Mutations in a minibinder against an Abiotrophia transcriptional regulator

The target is a helix-turn-helix transcriptional regulator from Abiotrophia, or possibly one domain of it.

Target sequence: MKTSERLKQVIEALALQPGNFMIKACINELQGIQVDLADQEEHLETFSTRLDTMMRKKKLDREALATLSGVSTSSIGRYLSGSTLPQHKQLERLERALGPLGGE

Starting binder: DAGEEALIADGKRPNGRQNLQRYRLLRRARRVLKIARAGLKVHLRAAKIGLKKNPDKAKKYKRIIKDLEDLIKTIEDLIADLEDQIAALLA

The two are predicted to dock like this:
């Protein structure tokens, strides 16, 4: 289950509690956070999919890409799982090996 | 912190801005969830006192206590997940 979906469930459960201005303030803040998290999760998933596609096209596994790009296998694993996006230096290295990945 | 400084520097570029924004967003979520958890723990303490003072309503208070404990655990599990993601961004 995605983090934004878990947060939505927590927000709904908090809303069932007796009215408390502190908890109501938390709900309001968390609702905005939940929307932004969902948006970020979509962007992480889009990059992960594109990276996987280009690796398949070039017939490169994780280890071969690490050798060609100089980006660690653990970092490539995090990008493929949708856990993080590469920083500028890592993105440039990956694109030199694979071609454009659309980091915007 | 060197990891956080790297995220800030990368955030000045289009591709790095998302990682910095995510780092800050995850930290905001963790902070607000900790505040909500503290508020729920106050409710839990009050419900436990209510159980002691109102034995004729024991089923009511035991349900309130269970629901609060379950929600607190759910929040604690979510906080742990956020901490793992924050650590991954700094790695």

All structures and outcomes here are computed predictions, not measurements.

The first mutant changes R to E at position 22, in the binder's second helix, and L to K at position 89, in its third. R22 lies against target Q40 and L44, and L89 against target T84. The pair is predicted to leave binding about as it is, so the starting design remains the running best. E22 hydrogen-bonds to Q40 and K89 to T84, but L44 is released and binder D81 loses its hydrogen bond to target T3. The gains and losses may cancel.

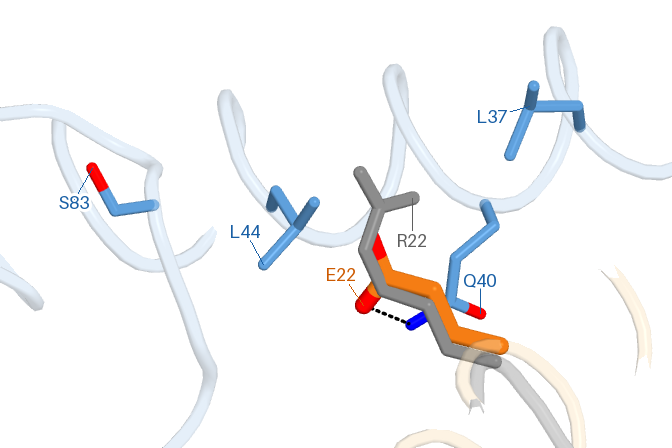
R to E at position 22 beside target Q40 and L44, with the old side chain gray, the new one orange and target residues blue. Here and below, any dashes link polar atoms that lie close in one sampled model; a bond that most other predictions lack is treated as absent in the text.

Next comes H to R at position 43, in the second helix, where histidine only grazes target P18, N20 and I23. The mutation seems inconsequential for predicted binding and is not kept. Arginine reaches P18 and hydrogen-bonds to its backbone, but such a bond at the interface rim probably earns little in competition with water.

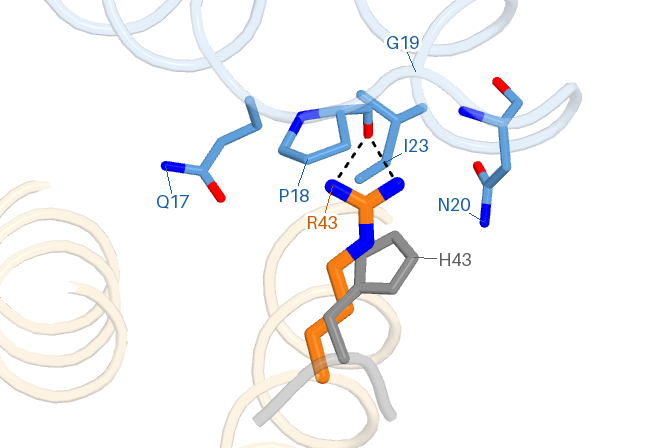
H to R at position 43, with target P18, N20 and I23.

Another second-helix mutant combines L to F at position 25 with A to L at position 36. L25 rests on target I33, D36 and L37, and A36 on target L14 and C26. Together they have no clear effect on predicted binding, and both are dropped. L36 adds target I23 and L30, while F25 trades I33 and L37 for Q40. Binder L71 also loses target A13 and Q17, so the extra bulk appears to redistribute the packing.

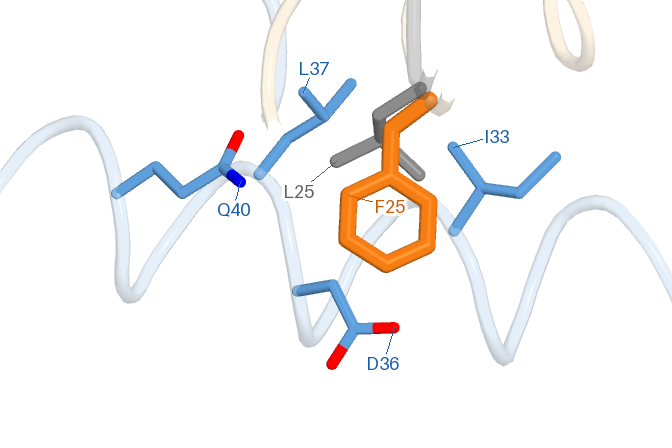
L to F at position 25, with target I33, D36, L37 and Q40.

In the same helix, N to Y at position 19 is paired with A to I at position 36. N19 touches target L85 and hydrogen-bonds to its backbone, while A36 sits by target L14 and C26. The model rates this mutant as probably indistinguishable from the running best, which stays. Y19 gives up the bond and lies along target T84, P86 and Q87, and I36 adds target L30. Position 36 seems to have room for larger aliphatic residues, with no evident reward.

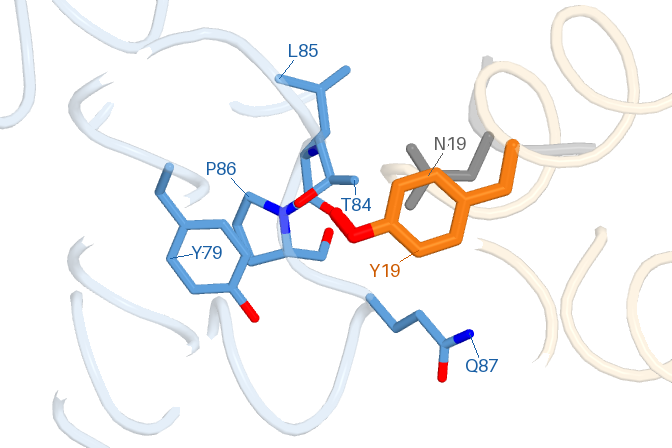
N to Y at position 19, with target T84, L85, P86 and Q87.

A single mutation follows, L to F at position 71 in the third helix, where leucine contacts target A13, L14 and Q17. Predicted affinity shows no real departure from the running best, and leucine stays. The ring gains target V10 and loses Q17, plausibly an even exchange on this largely hydrophobic patch.

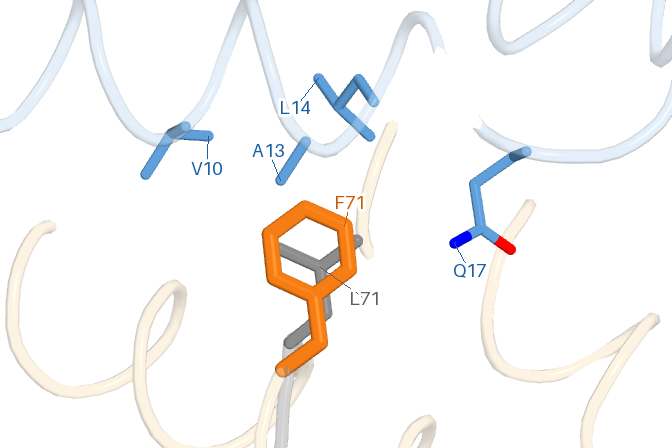
L to F at position 71, with target V10, A13, L14 and Q17.

Further along that helix, L to W at position 78 comes with Q to T at position 85. L78 leans on target R6 and L7, and Q85 hydrogen-bonds to target T3. With these mutations, predicted affinity holds, and neither is adopted. W78 extends to target V10, but the shorter T85 makes no lasting contact, and binder D81 also lets go of T3. Added hydrophobic contact may offset the lost bonds.

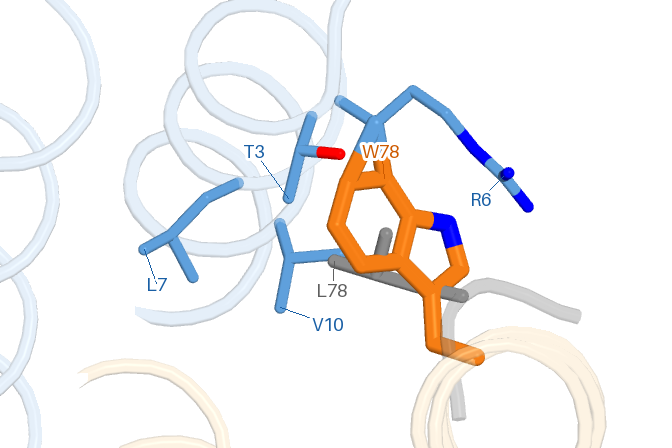
L to W at position 78, with target T3, R6, L7 and V10.

The next mutant has D to V at position 10, in the first helix, and L to P at position 71. D10 touches target Q87 and hydrogen-bonds to the backbone of target H88, while L71 meets target A13, L14 and Q17. Binding is predicted to stay about the same, and the running best stands. V10 loses steady contact with the target and P71 merely brushes it, though the backbone of binder D67 gains a hydrogen bond to Q17. Neither original side chain looks essential, although proline within a helix remains a folding risk.

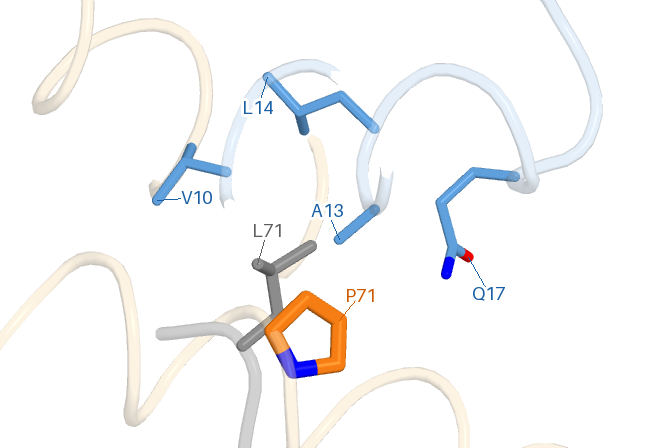
L to P at position 71, with target V10, A13, L14 and Q17.

L to R at position 33 alters a second-helix residue that nestles against target L7 and L30. It appears unfavorable to predicted binding and is discarded. R33 keeps L7 but loses L30, and the salt bridge between binder D81 and target R6 disappears. The likely problem is a charge placed among leucines, where it is hard to solvate.

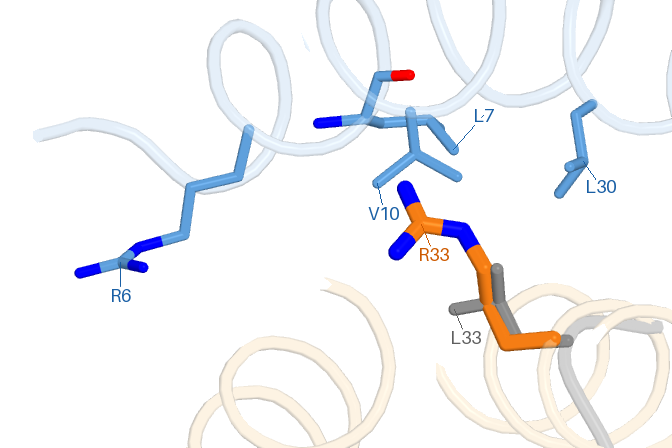
L to R at position 33, with target R6, L7, V10 and L30.

R to N at position 22 is then combined with L to F at position 71. The arginine contacts target Q40 and L44, and the leucine target A13, L14 and Q17. The pair improves predicted binding and becomes the running best. N22 touches only Q40, while F71 now reaches target V10 without giving up Q17. F71 alone was neutral, which suggests a role for N22 or for the combination, but N22 is not tested alone and its contacts offer no explanation.

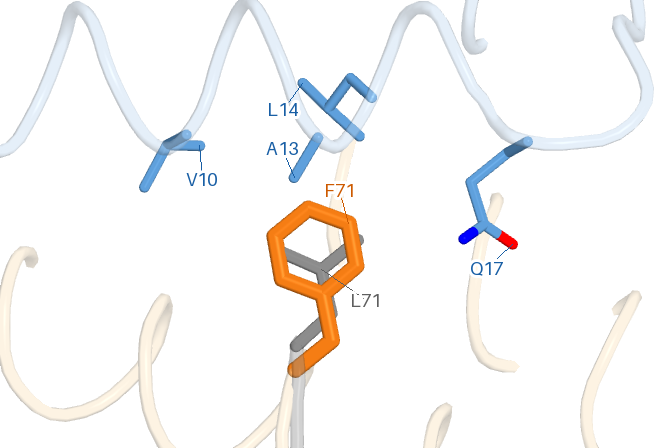
L to F at position 71, with target V10, A13, L14 and Q17.

On this background comes A to V at position 91, the binder's last residue, which scarcely reaches target R78. The mutant is predicted to bind more tightly than the running best and replaces it. V91 settles against R78, and binder N15 gains a hydrogen bond to target Q90. Valine's extra methyl groups probably suit the aliphatic stretch of the arginine side chain.

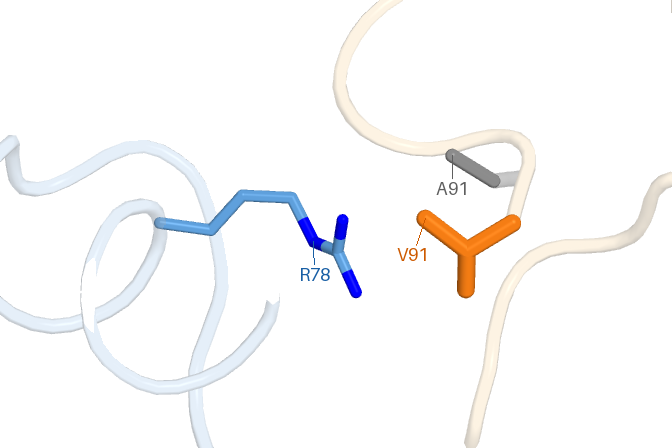
A to V at position 91, with target R78.

The following mutant makes L to I at position 25 and D to T at position 81. L25 covers target I33, D36 and L37, while D81, in the third helix, hydrogen-bonds to target T3 and forms a salt bridge with target R6. Predicted affinity is level with the running best, so neither is kept. I25 swaps I33 for target Q40, but binder V32 picks up I33, and T81 hydrogen-bonds to R6. These replacements may be enough to make the salt bridge dispensable.

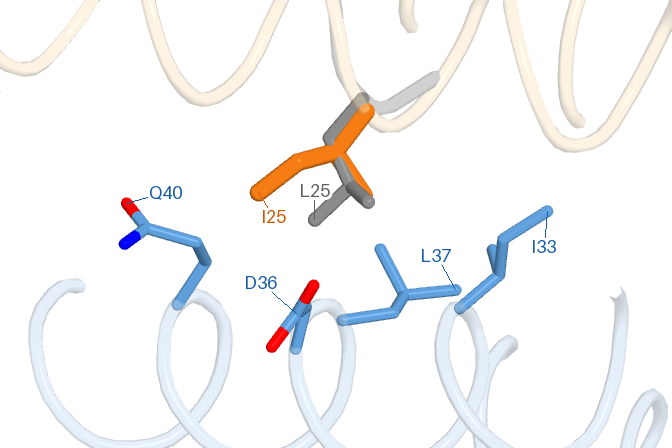
L to I at position 25, with target I33, D36, L37 and Q40.

I to A at position 75 shortens a third-helix side chain that meets target V10. As a result, predicted affinity decreases, and isoleucine is retained. Alanine has no stable contact with the target. Binder L78 now touches V10, but apparently cannot make up for the missing hydrophobic bulk.

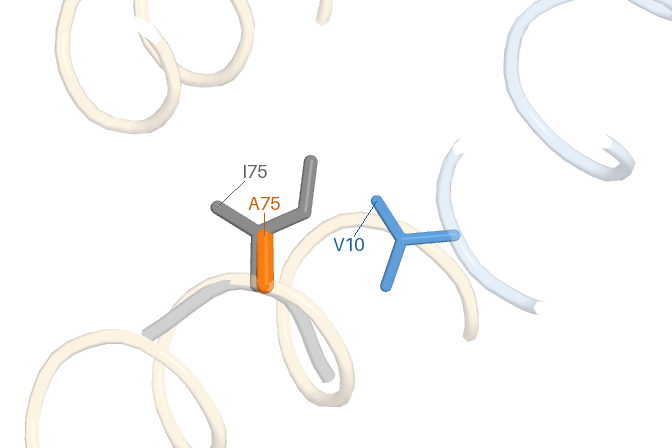
I to A at position 75, with target V10.

L to M at position 78 is tried with Q to N at position 85. L78 contacts target R6 and L7, and Q85 hydrogen-bonds to target T3. The predicted effect is weaker binding, and the running best is unchanged. Local contacts do not explain this, since M78 adds target V10 and N85 keeps the bond. Farther away, binder A36 and L40 both lose target L14, so a shift in how the helices sit may be responsible. Neither mutation can be singled out.

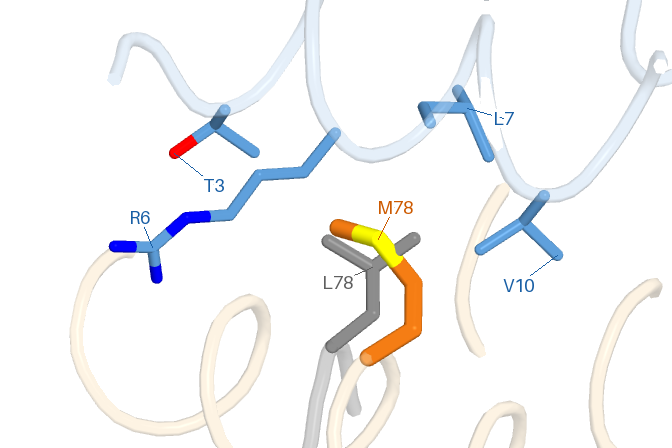
L to M at position 78, with target T3, R6, L7 and V10.

Back in the second helix, Q to Y at position 18 accompanies V to H at position 32. Q18 touches target L85, and V32 fits among target C26, E29 and L30. This mutant looks strongly unfavorable to predicted binding and is set aside. Y18 adds target H43, H32 loses C26, and binder N19 and V91 part from target T84 and R78 respectively. A polar ring may fit poorly in valine's mostly hydrophobic site, but the tyrosine could equally be at fault.

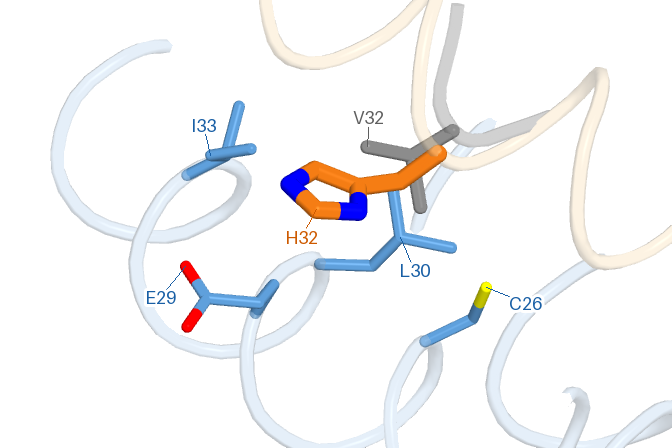
V to H at position 32, with target C26, E29, L30 and I33.

Q to N at position 18 is next, together with L to F at position 25. Q18 lies on target L85, and L25 on target I33, D36 and L37. The pair greatly weakens predicted binding and is not carried forward. N18 makes only glancing contact with L85, F25 loses I33, and binder N19 again leaves target T84. F25 was tolerated in an earlier pair, and both large declines involve Q18, which casts suspicion on replacing the glutamine without proving it the cause.

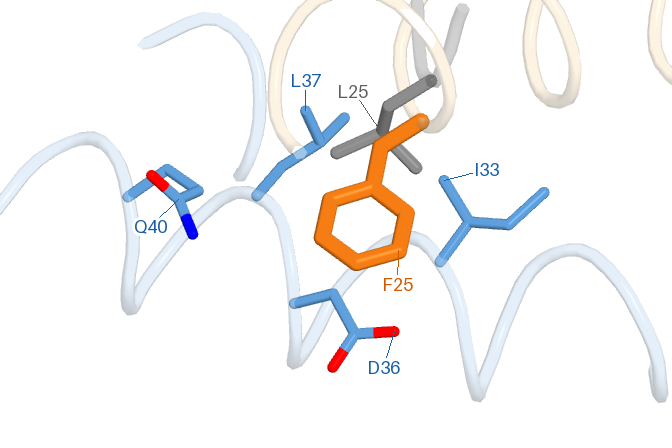
L to F at position 25, with target I33, D36, L37 and Q40.

F to L at position 71 restores the starting residue in place of a ring that spans target V10, A13, L14 and Q17. It is predicted to be about as tight as the running best, which keeps F71. Leucine touches only A13 and L14, so the ring's wider reach seems unnecessary here. This points further toward N22 as a source of the earlier gain.

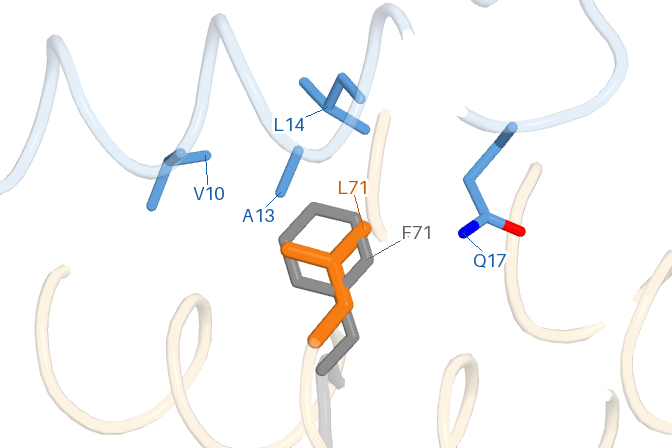
F to L at position 71, with target V10, A13, L14 and Q17.

L to V at position 82 changes a third-helix residue that only skims target T3. Predicted affinity does not depart appreciably from the running best, and leucine stays. Valine is just as marginal a contact, which probably explains the indifference. The hydrogen bond from binder N15 to target Q90 vanishes here and in the previous mutant at no evident cost, so it is unlikely to explain the gain from V91.

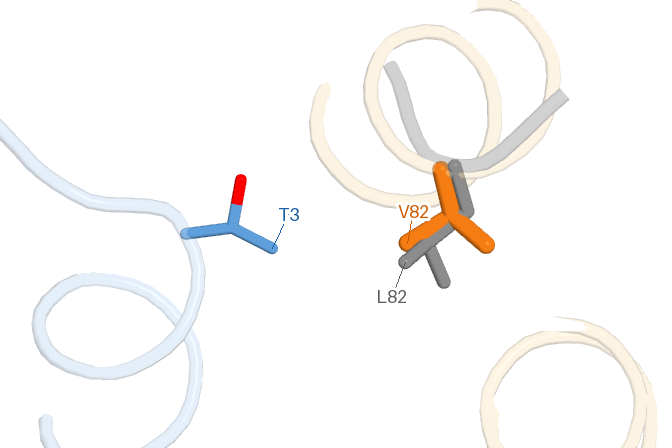
L to V at position 82, with target T3.

The best design overall carries R to N at position 22, L to F at position 71 and A to V at position 91. It is predicted to bind far better than the start, with a confidently modelled interface.

Final binder: DAGEEALIADGKRPNGRQNLQNYRLLRRARRVLKIARAGLKVHLRAAKIGLKKNPDKAKKYKRIIKDLEDFIKTIEDLIADLEDQIAALLV

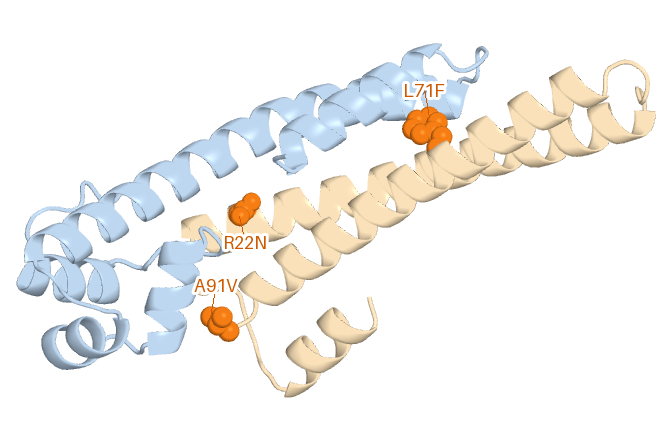
The final complex, with the target pale blue, the binder pale orange and the side chains that differ from the start as orange spheres.

The predictions favor a binder whose second and third helices cover the target's hydrophobic surface around L7, V10, L14, C26 and L30. Single mutations give the clearest guidance: binder position 33 wants a hydrophobic residue such as leucine, position 75 the bulk of isoleucine, and position 91 valine over alanine against target R78. On less direct evidence, the predictions also favor keeping binder Q18 against target L85, V32 against target C26 and L30, and N22 beside target Q40.

Binder position 71 accepts leucine or phenylalanine and position 36 accepts larger aliphatic residues, while new hydrogen bonds at the rim bring no clear predicted gain. The changes to avoid are a charge at 33, truncation at 75, M78 together with N85, and replacing Q18 together with V32 or L25.